# Side-chain changes in a minibinder against an Actinomadura PhoU domain-containing protein

The target is a PhoU domain-containing protein from Actinomadura.

Target sequence: MLTALDALADQAEITMKIVRSGLDDLPLSGVVDALEFLMHNVEVLHQMVSAVNERAAQIREREVTERPAGTALETMDAALVTLGYGQETAMSMHRLLSLGRRELVLVDEGEV

Starting binder sequence: SKERRKEILERFIKELKPGIEFLQKAIDLLADIVENNPNFSKEETEELLKYIKIARKLIEILKEFVKVLEKS

Computed backbone of the complex, before any changes:
Amino acid sequence: MLTALDALADQAEITMKIVRSGLDDLPLSGVVDALEFLMHNVEVLHQMVSAVNERAAQIREREVTERPAGTALETMDAALVTLGYGQETAMSMHRLLSLGRRELVLVDEGEV
Amino acid sequence: SKERRKEILERFIKELKPGIEFLQKAIDLLADIVENNPNFSKEETEELLKYIKIARKLIEILKEFVKVLEKS
Repeated sequence: MLTALDALADQAEITMKIVRSGLDDLPLSGVVDALEFLMHNVEVLHQMVSAVNERAAQIREREVTERPAGTALETMDAALVTLGYGQETAMSMHRLLSLGRRELVLVDEGEV
Repeated sequence: SKERRKEILERFIKELKPGIEFLQKAIDLLADIVENNPNFSKEETEELLKYIKIARKLIEILKEFVKVLEKS
């Protein structure tokens, strides 16, 4: 899991080097491709946050079983809430990007 | 229509920036929690921080992309 996610992040960084130098003069097809790249990066981010959330939840289950009360449990609960908001944020950004890409394609095709 | 395209991109940028800032703050908070929780083993802490490091890379890439869009 961690190795696969790190490889995906490296791919995203390489893709960004290409985009960084050329977006200013891109035709619409290039802007659409850049948005697809961004959607892919947000998807990887969502998978990353989900992996962290799963691992934190496993650690929380161990703490509840071995030490069912105390400050450590409260700290883990706060972490899980924060990770949940992180997951929701990543999903919202992906949804926003998907809608924006669709609108741009429709504008290019003359349907809007 | 180039004006409609620009409007869509500008709305897009405006809505992404707060999301990126929130993710940055959430990841920073998680890093603080992971580093300061005494019940994590050293291996667990290192594992979670590696995930957090990757998430920070992706957030920086998103910030850079928004800057490129803003210059367009």

Every structure and binding outcome here is a computed prediction, not a measurement.

## Step 1: isoleucine in place of Tyr51, tyrosine in place of Leu62

On the binder's second helix, Tyr51 lies against target Leu2, Leu5, Met48, Ala51 and Val52, while Leu62 meets target Leu38 and Val42. The modelled interface deteriorates, so the starting design remains the parent sequence. The variant cannot be placed reliably on the target, and this step alone cannot separate the two changes.

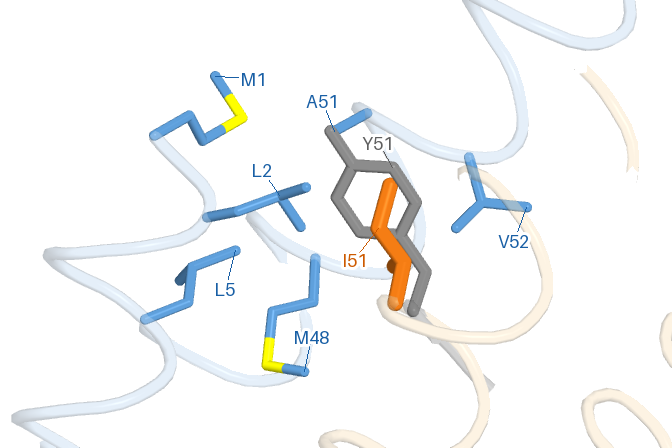
Isoleucine (orange) in place of Tyr51 (gray), with target residues including Leu2, Met48 and Val52 in blue. Only one of the repeated predictions is pictured each time, with dashes for its possible hydrogen bonds; the text follows the consensus of the predictions, so the two can differ.

## Step 2: leucine in place of Phe40, isoleucine in place of Tyr51

Phe40, in the binder's loop, touches target Ile59 and Met76, and Tyr51 covers the patch around target Met48. Computed binding is essentially unchanged, and the parent sequence stays. Leu40 keeps target Ile59, and Ile51 keeps target Leu2 and Val52. Since Ile51 is tolerated here, the bulky Tyr62 is the likelier cause of the previous loss.

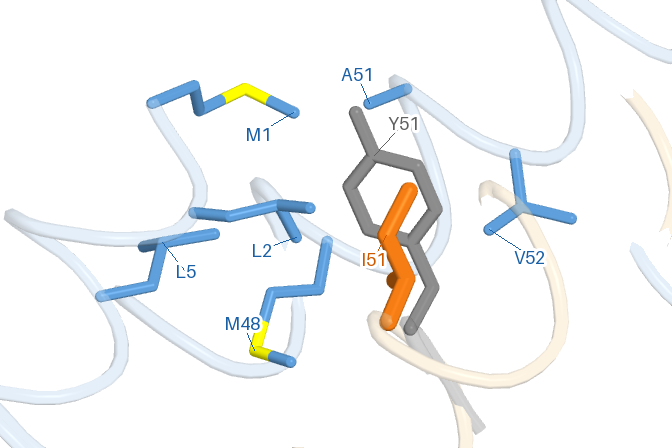
Isoleucine in place of Tyr51, near target Leu2, Leu5 and Val52.

## Step 3: isoleucine in place of Leu16

Leu16, on the binder's first helix, rests on target Met93, Leu96 and Leu97. The calculation has no real preference, so leucine stays. Isoleucine still reaches target Met93 and Leu97, which apparently suffices.

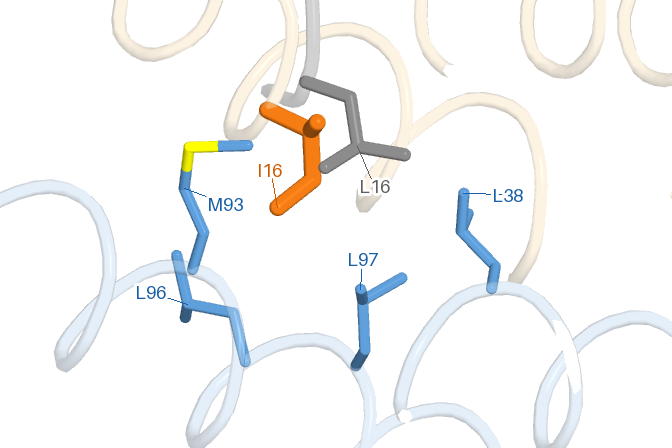
Isoleucine in place of Leu16, beside target Met93, Leu96 and Leu97.

## Step 4: valine in place of Ile59

The binder's Ile59, on the second helix, only grazes target Leu45. The modelled interface holds level, and the change is dropped. Valine's contact is just as faint, so the missing methyl group probably contributes little.

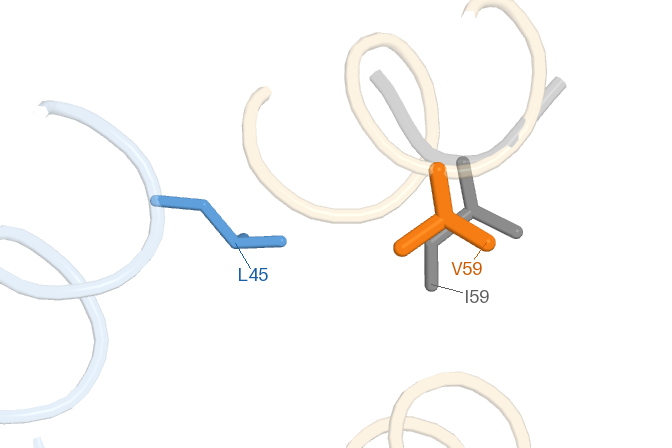
Valine in place of binder Ile59, near target Leu45.

## Step 5: isoleucine in place of Leu30

Binder Leu30 sits on the first helix against target Leu83. Computed binding hardly moves, and leucine is retained. Isoleucine keeps that contact and adds target Val52, suggesting that either hydrophobic shape fits.

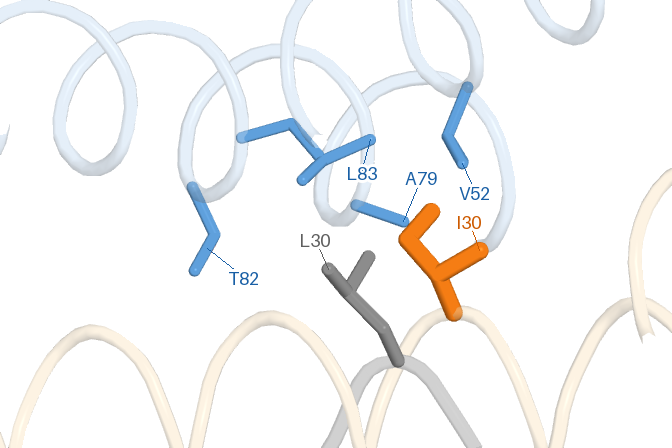
Isoleucine in place of Leu30, with target Val52 and Leu83.

## Step 6: tyrosine in place of Glu44

Early in the second helix, binder Glu44 forms salt bridges with target Arg55 and Arg62 and touches target Ile59. The result is a tie, leaving the parent sequence intact. Tyrosine lies against target Ile59 and Arg62 and hydrogen-bonds to the latter, perhaps offsetting the lost charge pairing.

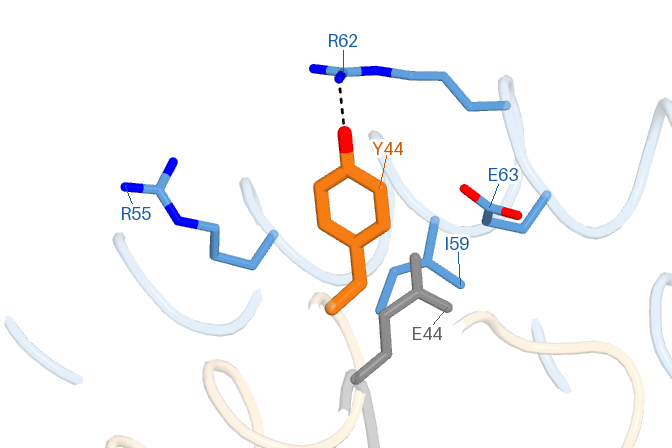
Tyrosine in place of Glu44, among target Arg55, Ile59 and Arg62.

## Step 7: tryptophan in place of Tyr51

Binder Tyr51 spans target Leu2, Leu5, Met48, Ala51 and Val52. The change is neither favored nor disfavored by the calculation and is not kept. Tryptophan covers the same patch except for Leu5, so this surface seems to accept hydrophobic groups of several sizes.

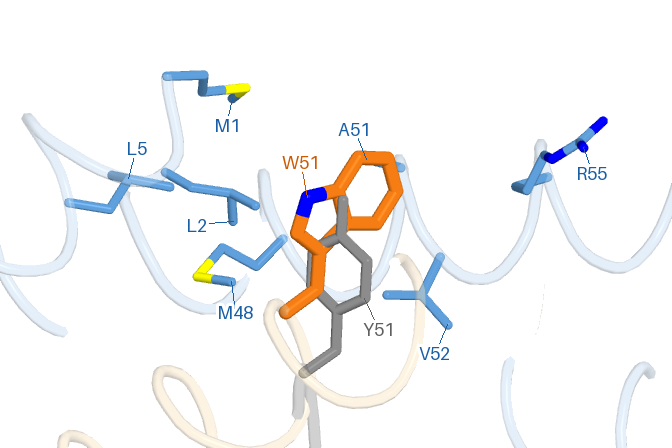
Tryptophan in place of Tyr51, with target Met48, Ala51 and Val52.

## Step 8: glutamine in place of Glu47

Glu47, on the binder's second helix, makes a salt bridge with target Arg55. Computed binding stays about level, and glutamate remains. Glutamine finds no lasting partner on the target, which suggests the bridge is worth little, as is common for exposed charge pairs.

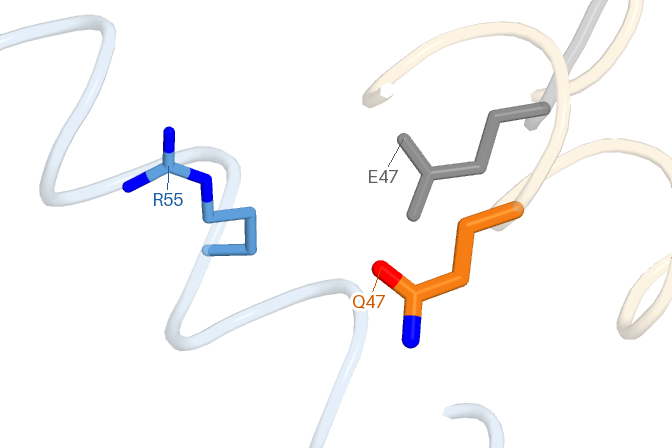
Glutamine in place of Glu47, near target Arg55.

## Step 9: tyrosine in place of Leu58

Midway along the second helix, binder Leu58 contacts target Ala9, Val44 and Leu45. The modelled interface improves, and Tyr58 enters the parent sequence. Tyrosine fits against target Leu8, Ala12, Asn41, Val44 and Leu45 and hydrogen-bonds to the backbone of Leu8. Nearby, binder Lys57 trades a salt bridge with target Asp6 for one with Glu13. The site likely suits a longer side chain that combines packing with a polar tip.

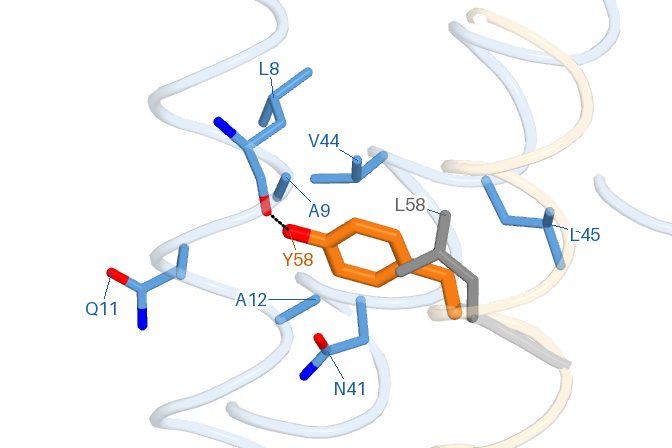
Tyrosine in place of Leu58, among target Leu8, Ala12, Asn41 and Val44.

## Step 10: lysine in place of Tyr58

Binder Tyr58 links the backbone of target Leu8 to the helix bearing Asn41 and Val44. Computed binding is much the same, so tyrosine carries forward. Lysine lies along target Asn41 and Val44 and hydrogen-bonds to Asn41. Reach and a hydrogen-bonding end may therefore matter more than an aromatic ring.

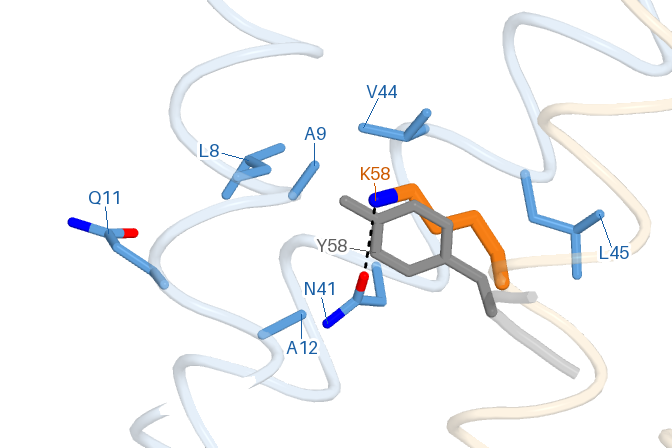
Lysine in place of Tyr58, with target Leu8, Asn41 and Val44.

## Step 11: tryptophan in place of Ile61

Ile61, on the binder's second helix, nestles against target Ala12, Thr15 and Met16. Computed binding goes down sharply, and isoleucine stays. No dependable bound arrangement emerges, plausibly because the indole is too large for such closely packed helices.

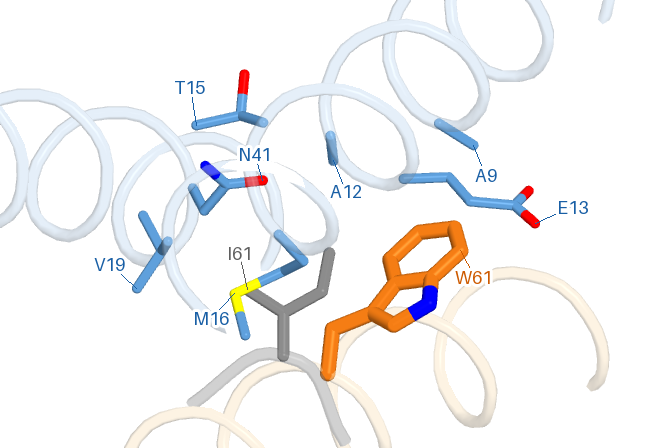
Tryptophan in place of Ile61, with target Ala12, Thr15 and Met16.

## Step 12: proline in place of Ile54

Binder Ile54 touches target Leu5 and Met48 from within the second helix. The change is disfavored by the calculation and discarded. Proline keeps only Met48, and binder Lys50 and Tyr51 also lose target Leu5. Lacking a backbone amide hydrogen, proline probably distorts this stretch of helix.

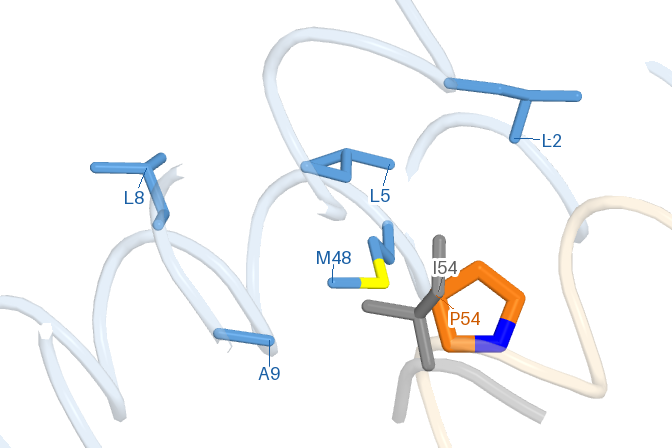
Proline in place of Ile54, near target Leu5 and Met48.

## Step 13: isoleucine in place of Arg4, tryptophan in place of Phe40

Arg4, near the binder's N-terminus, meets target Val107, while the loop's Phe40 meets target Ile59 and Met76. The modelled interface is comparable, and neither change is kept. Ile4 only brushes Val107, whereas Trp40 preserves the packing and hydrogen-bonds to target Glu63. Both effects may be small, or they may cancel.

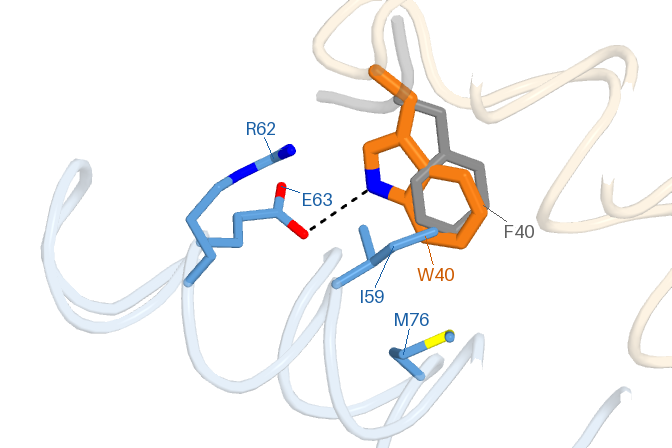
Tryptophan in place of Phe40, with target Ile59, Glu63 and Met76.

## Step 14: histidine in place of Leu23, tryptophan in place of Glu64

On the first helix, binder Leu23 sits against target Gly86, Thr89 and Met93; on the second, Glu64 touches target Met16. The modelled interface deteriorates badly, and both changes are rejected. There is no trustworthy complex to inspect. Burying a polar histidine could be costly, as could accommodating tryptophan, but neither is tested alone.

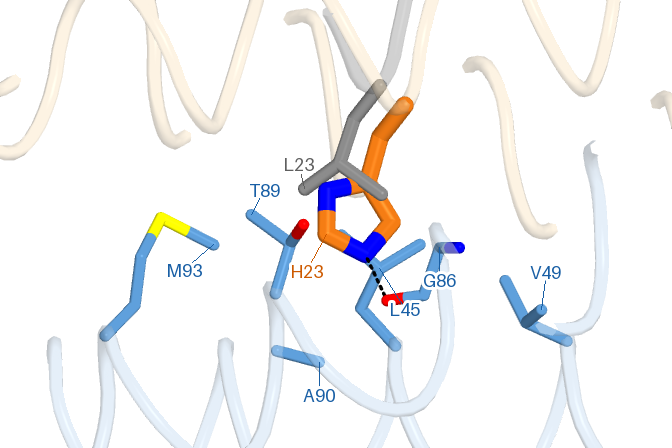
Histidine in place of binder Leu23, with target Gly86, Thr89 and Met93.

## Step 15: glutamate in place of Arg5, alanine in place of Ile33

At opposite ends of the binder's first helix, Arg5 contacts target Leu104 and Ile33 contacts target Thr75 and Ala79. Computed binding goes up, and both changes join the parent sequence. Glu5 touches target Leu28 and Leu104, Ala33 touches target Thr75 and Met76, and binder Ala26 now reaches target Thr82 and Leu83. The smaller alanine may let the helix settle closer, though the gain belongs to the pair.

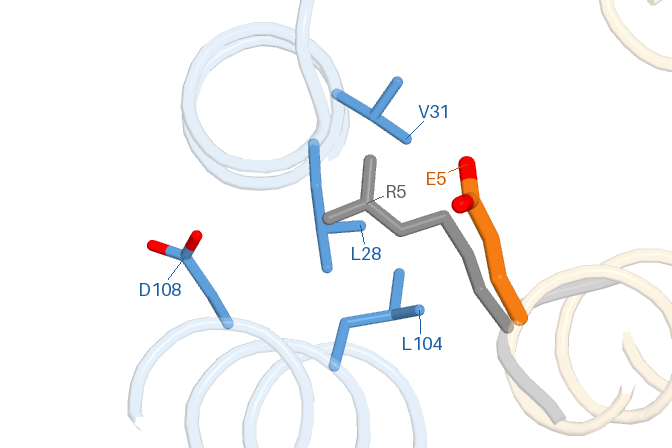
Glutamate in place of Arg5, near target Leu28 and Leu104.

## Step 16: isoleucine in place of Phe12

Phe12, on the binder's first helix, lies against target Leu35, Leu96 and Gly100. The change is strongly favored by the calculation and is carried forward. Isoleucine retains only Gly100, while binder Ile61 and Leu62 gain target Asn41, and Leu62 exchanges target Leu38 for Leu45. The local contacts do not explain so large a gain; possibly removing the ring lets both helices seat better.

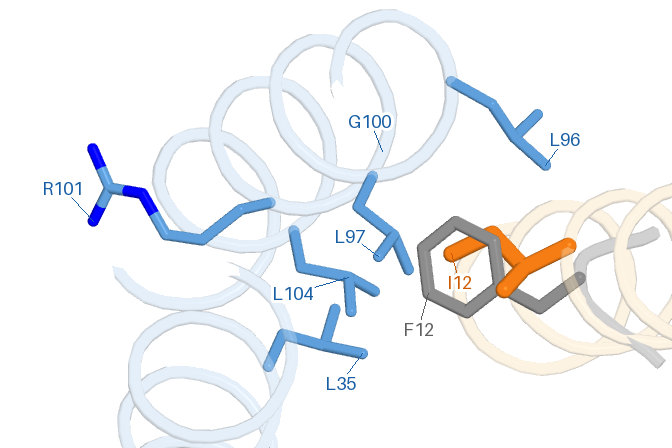
Isoleucine in place of Phe12, with target Leu35, Leu96 and Gly100.

## Step 17: arginine in place of Asn39

In the binder's loop, Asn39 hydrogen-bonds to target Glu63 and Arg67 and, through its backbone, to target Arg62. Computed binding shows no clear shift, so asparagine stays. Arginine rests against Glu63 and Arg67 and bonds to the backbone of target Pro68, apparently an even trade.

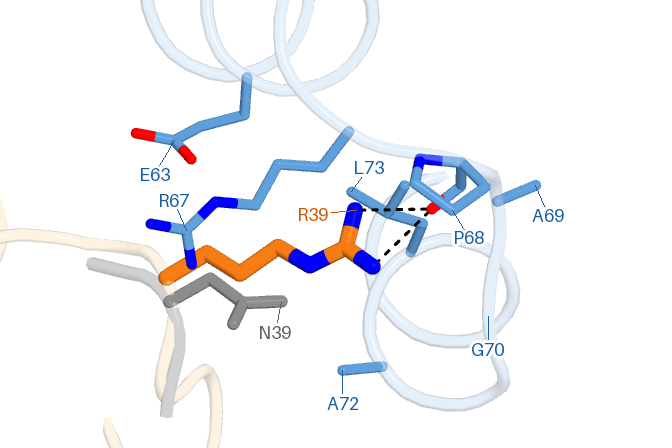
Arginine in place of Asn39, near target Glu63, Arg67 and Pro68.

## Step 18: phenylalanine in place of Ile20

Binder Ile20, on the first helix, makes only marginal contact with target Met93. The modelled interface deteriorates, and the parent sequence stands. Phenylalanine engages Met93 more fully, but binder Glu5, Ile8 and Leu23 lose target Leu28, Gly100 and Thr89, respectively. Glu5 also approaches the like-charged target Asp108. The ring may be nudging the helix out of position.

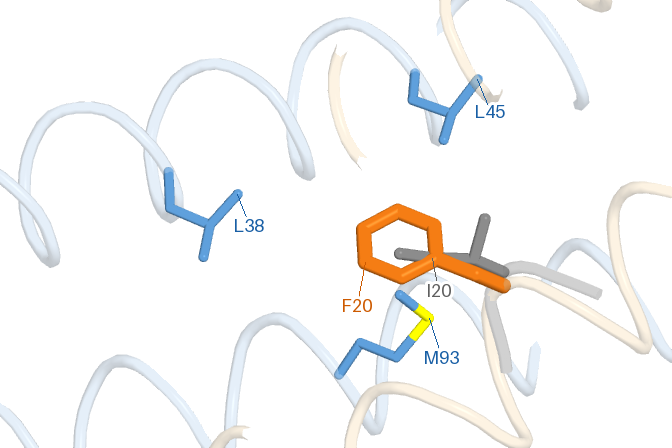
Phenylalanine in place of Ile20, with target Leu38, Leu45 and Met93.

## Step 19: leucine in place of Val68

Near the binder's C-terminus, Val68 touches target Leu23. Computed binding goes down, so valine stays. Leucine keeps that contact, but binder Ile61 and Leu62 lose target Asn41, and Glu64 loses target Val19. The longer side chain perhaps lifts this end of the helix.

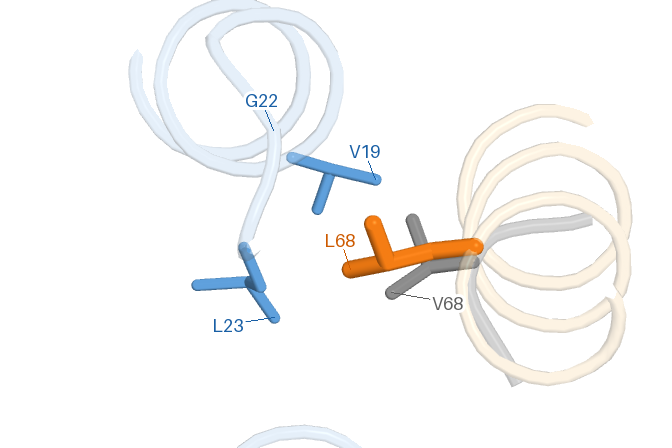
Leucine in place of Val68, near target Val19, Gly22 and Leu23.

## The resulting design

The best design carries glutamate in place of Arg5, isoleucine in place of Phe12, alanine in place of Ile33 and tyrosine in place of Leu58. Its computed binding is far better than the starting design's, and its interface is confidently predicted.

Final binder sequence: SKEREKEILERIIKELKPGIEFLQKAIDLLADAVENNPNFSKEETEELLKYIKIARKYIEILKEFVKVLEKS

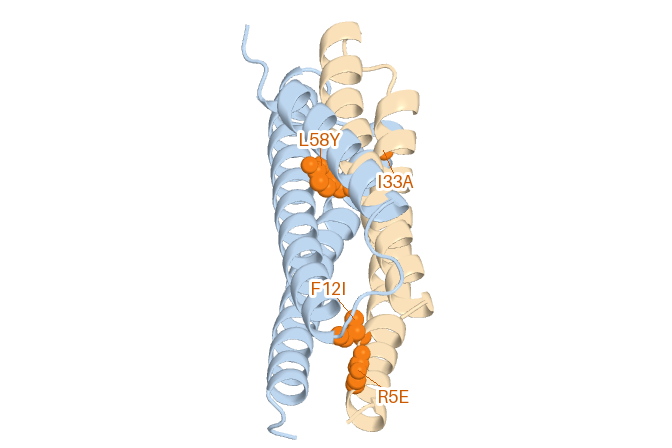
The final complex, with the target pale blue, the binder pale orange and the changed side chains as orange spheres.

## What this target wants from a binder

The predictions favor two helices with a closely fitted, mostly hydrophobic face. On the first, binder Leu16 and Leu23 cover the surface around target Met93, and isoleucine is much preferred to phenylalanine at position 12, opposite target Gly100. Binder Glu5 and Ala33 are favored together. On the second helix, position 58 does best with a long, hydrogen-bonding side chain, tyrosine or lysine, near target Asn41. Aliphatic residues at binder positions 54, 61, 62 and 68 complete that face.

Binder positions 39, 40, 44, 47 and 51 appear to tolerate the alternatives tried, without predicted gain. The calculation disfavors proline at 54 and extra bulk at 20, 61, 68 and probably 62, as well as histidine at 23 combined with tryptophan at 64.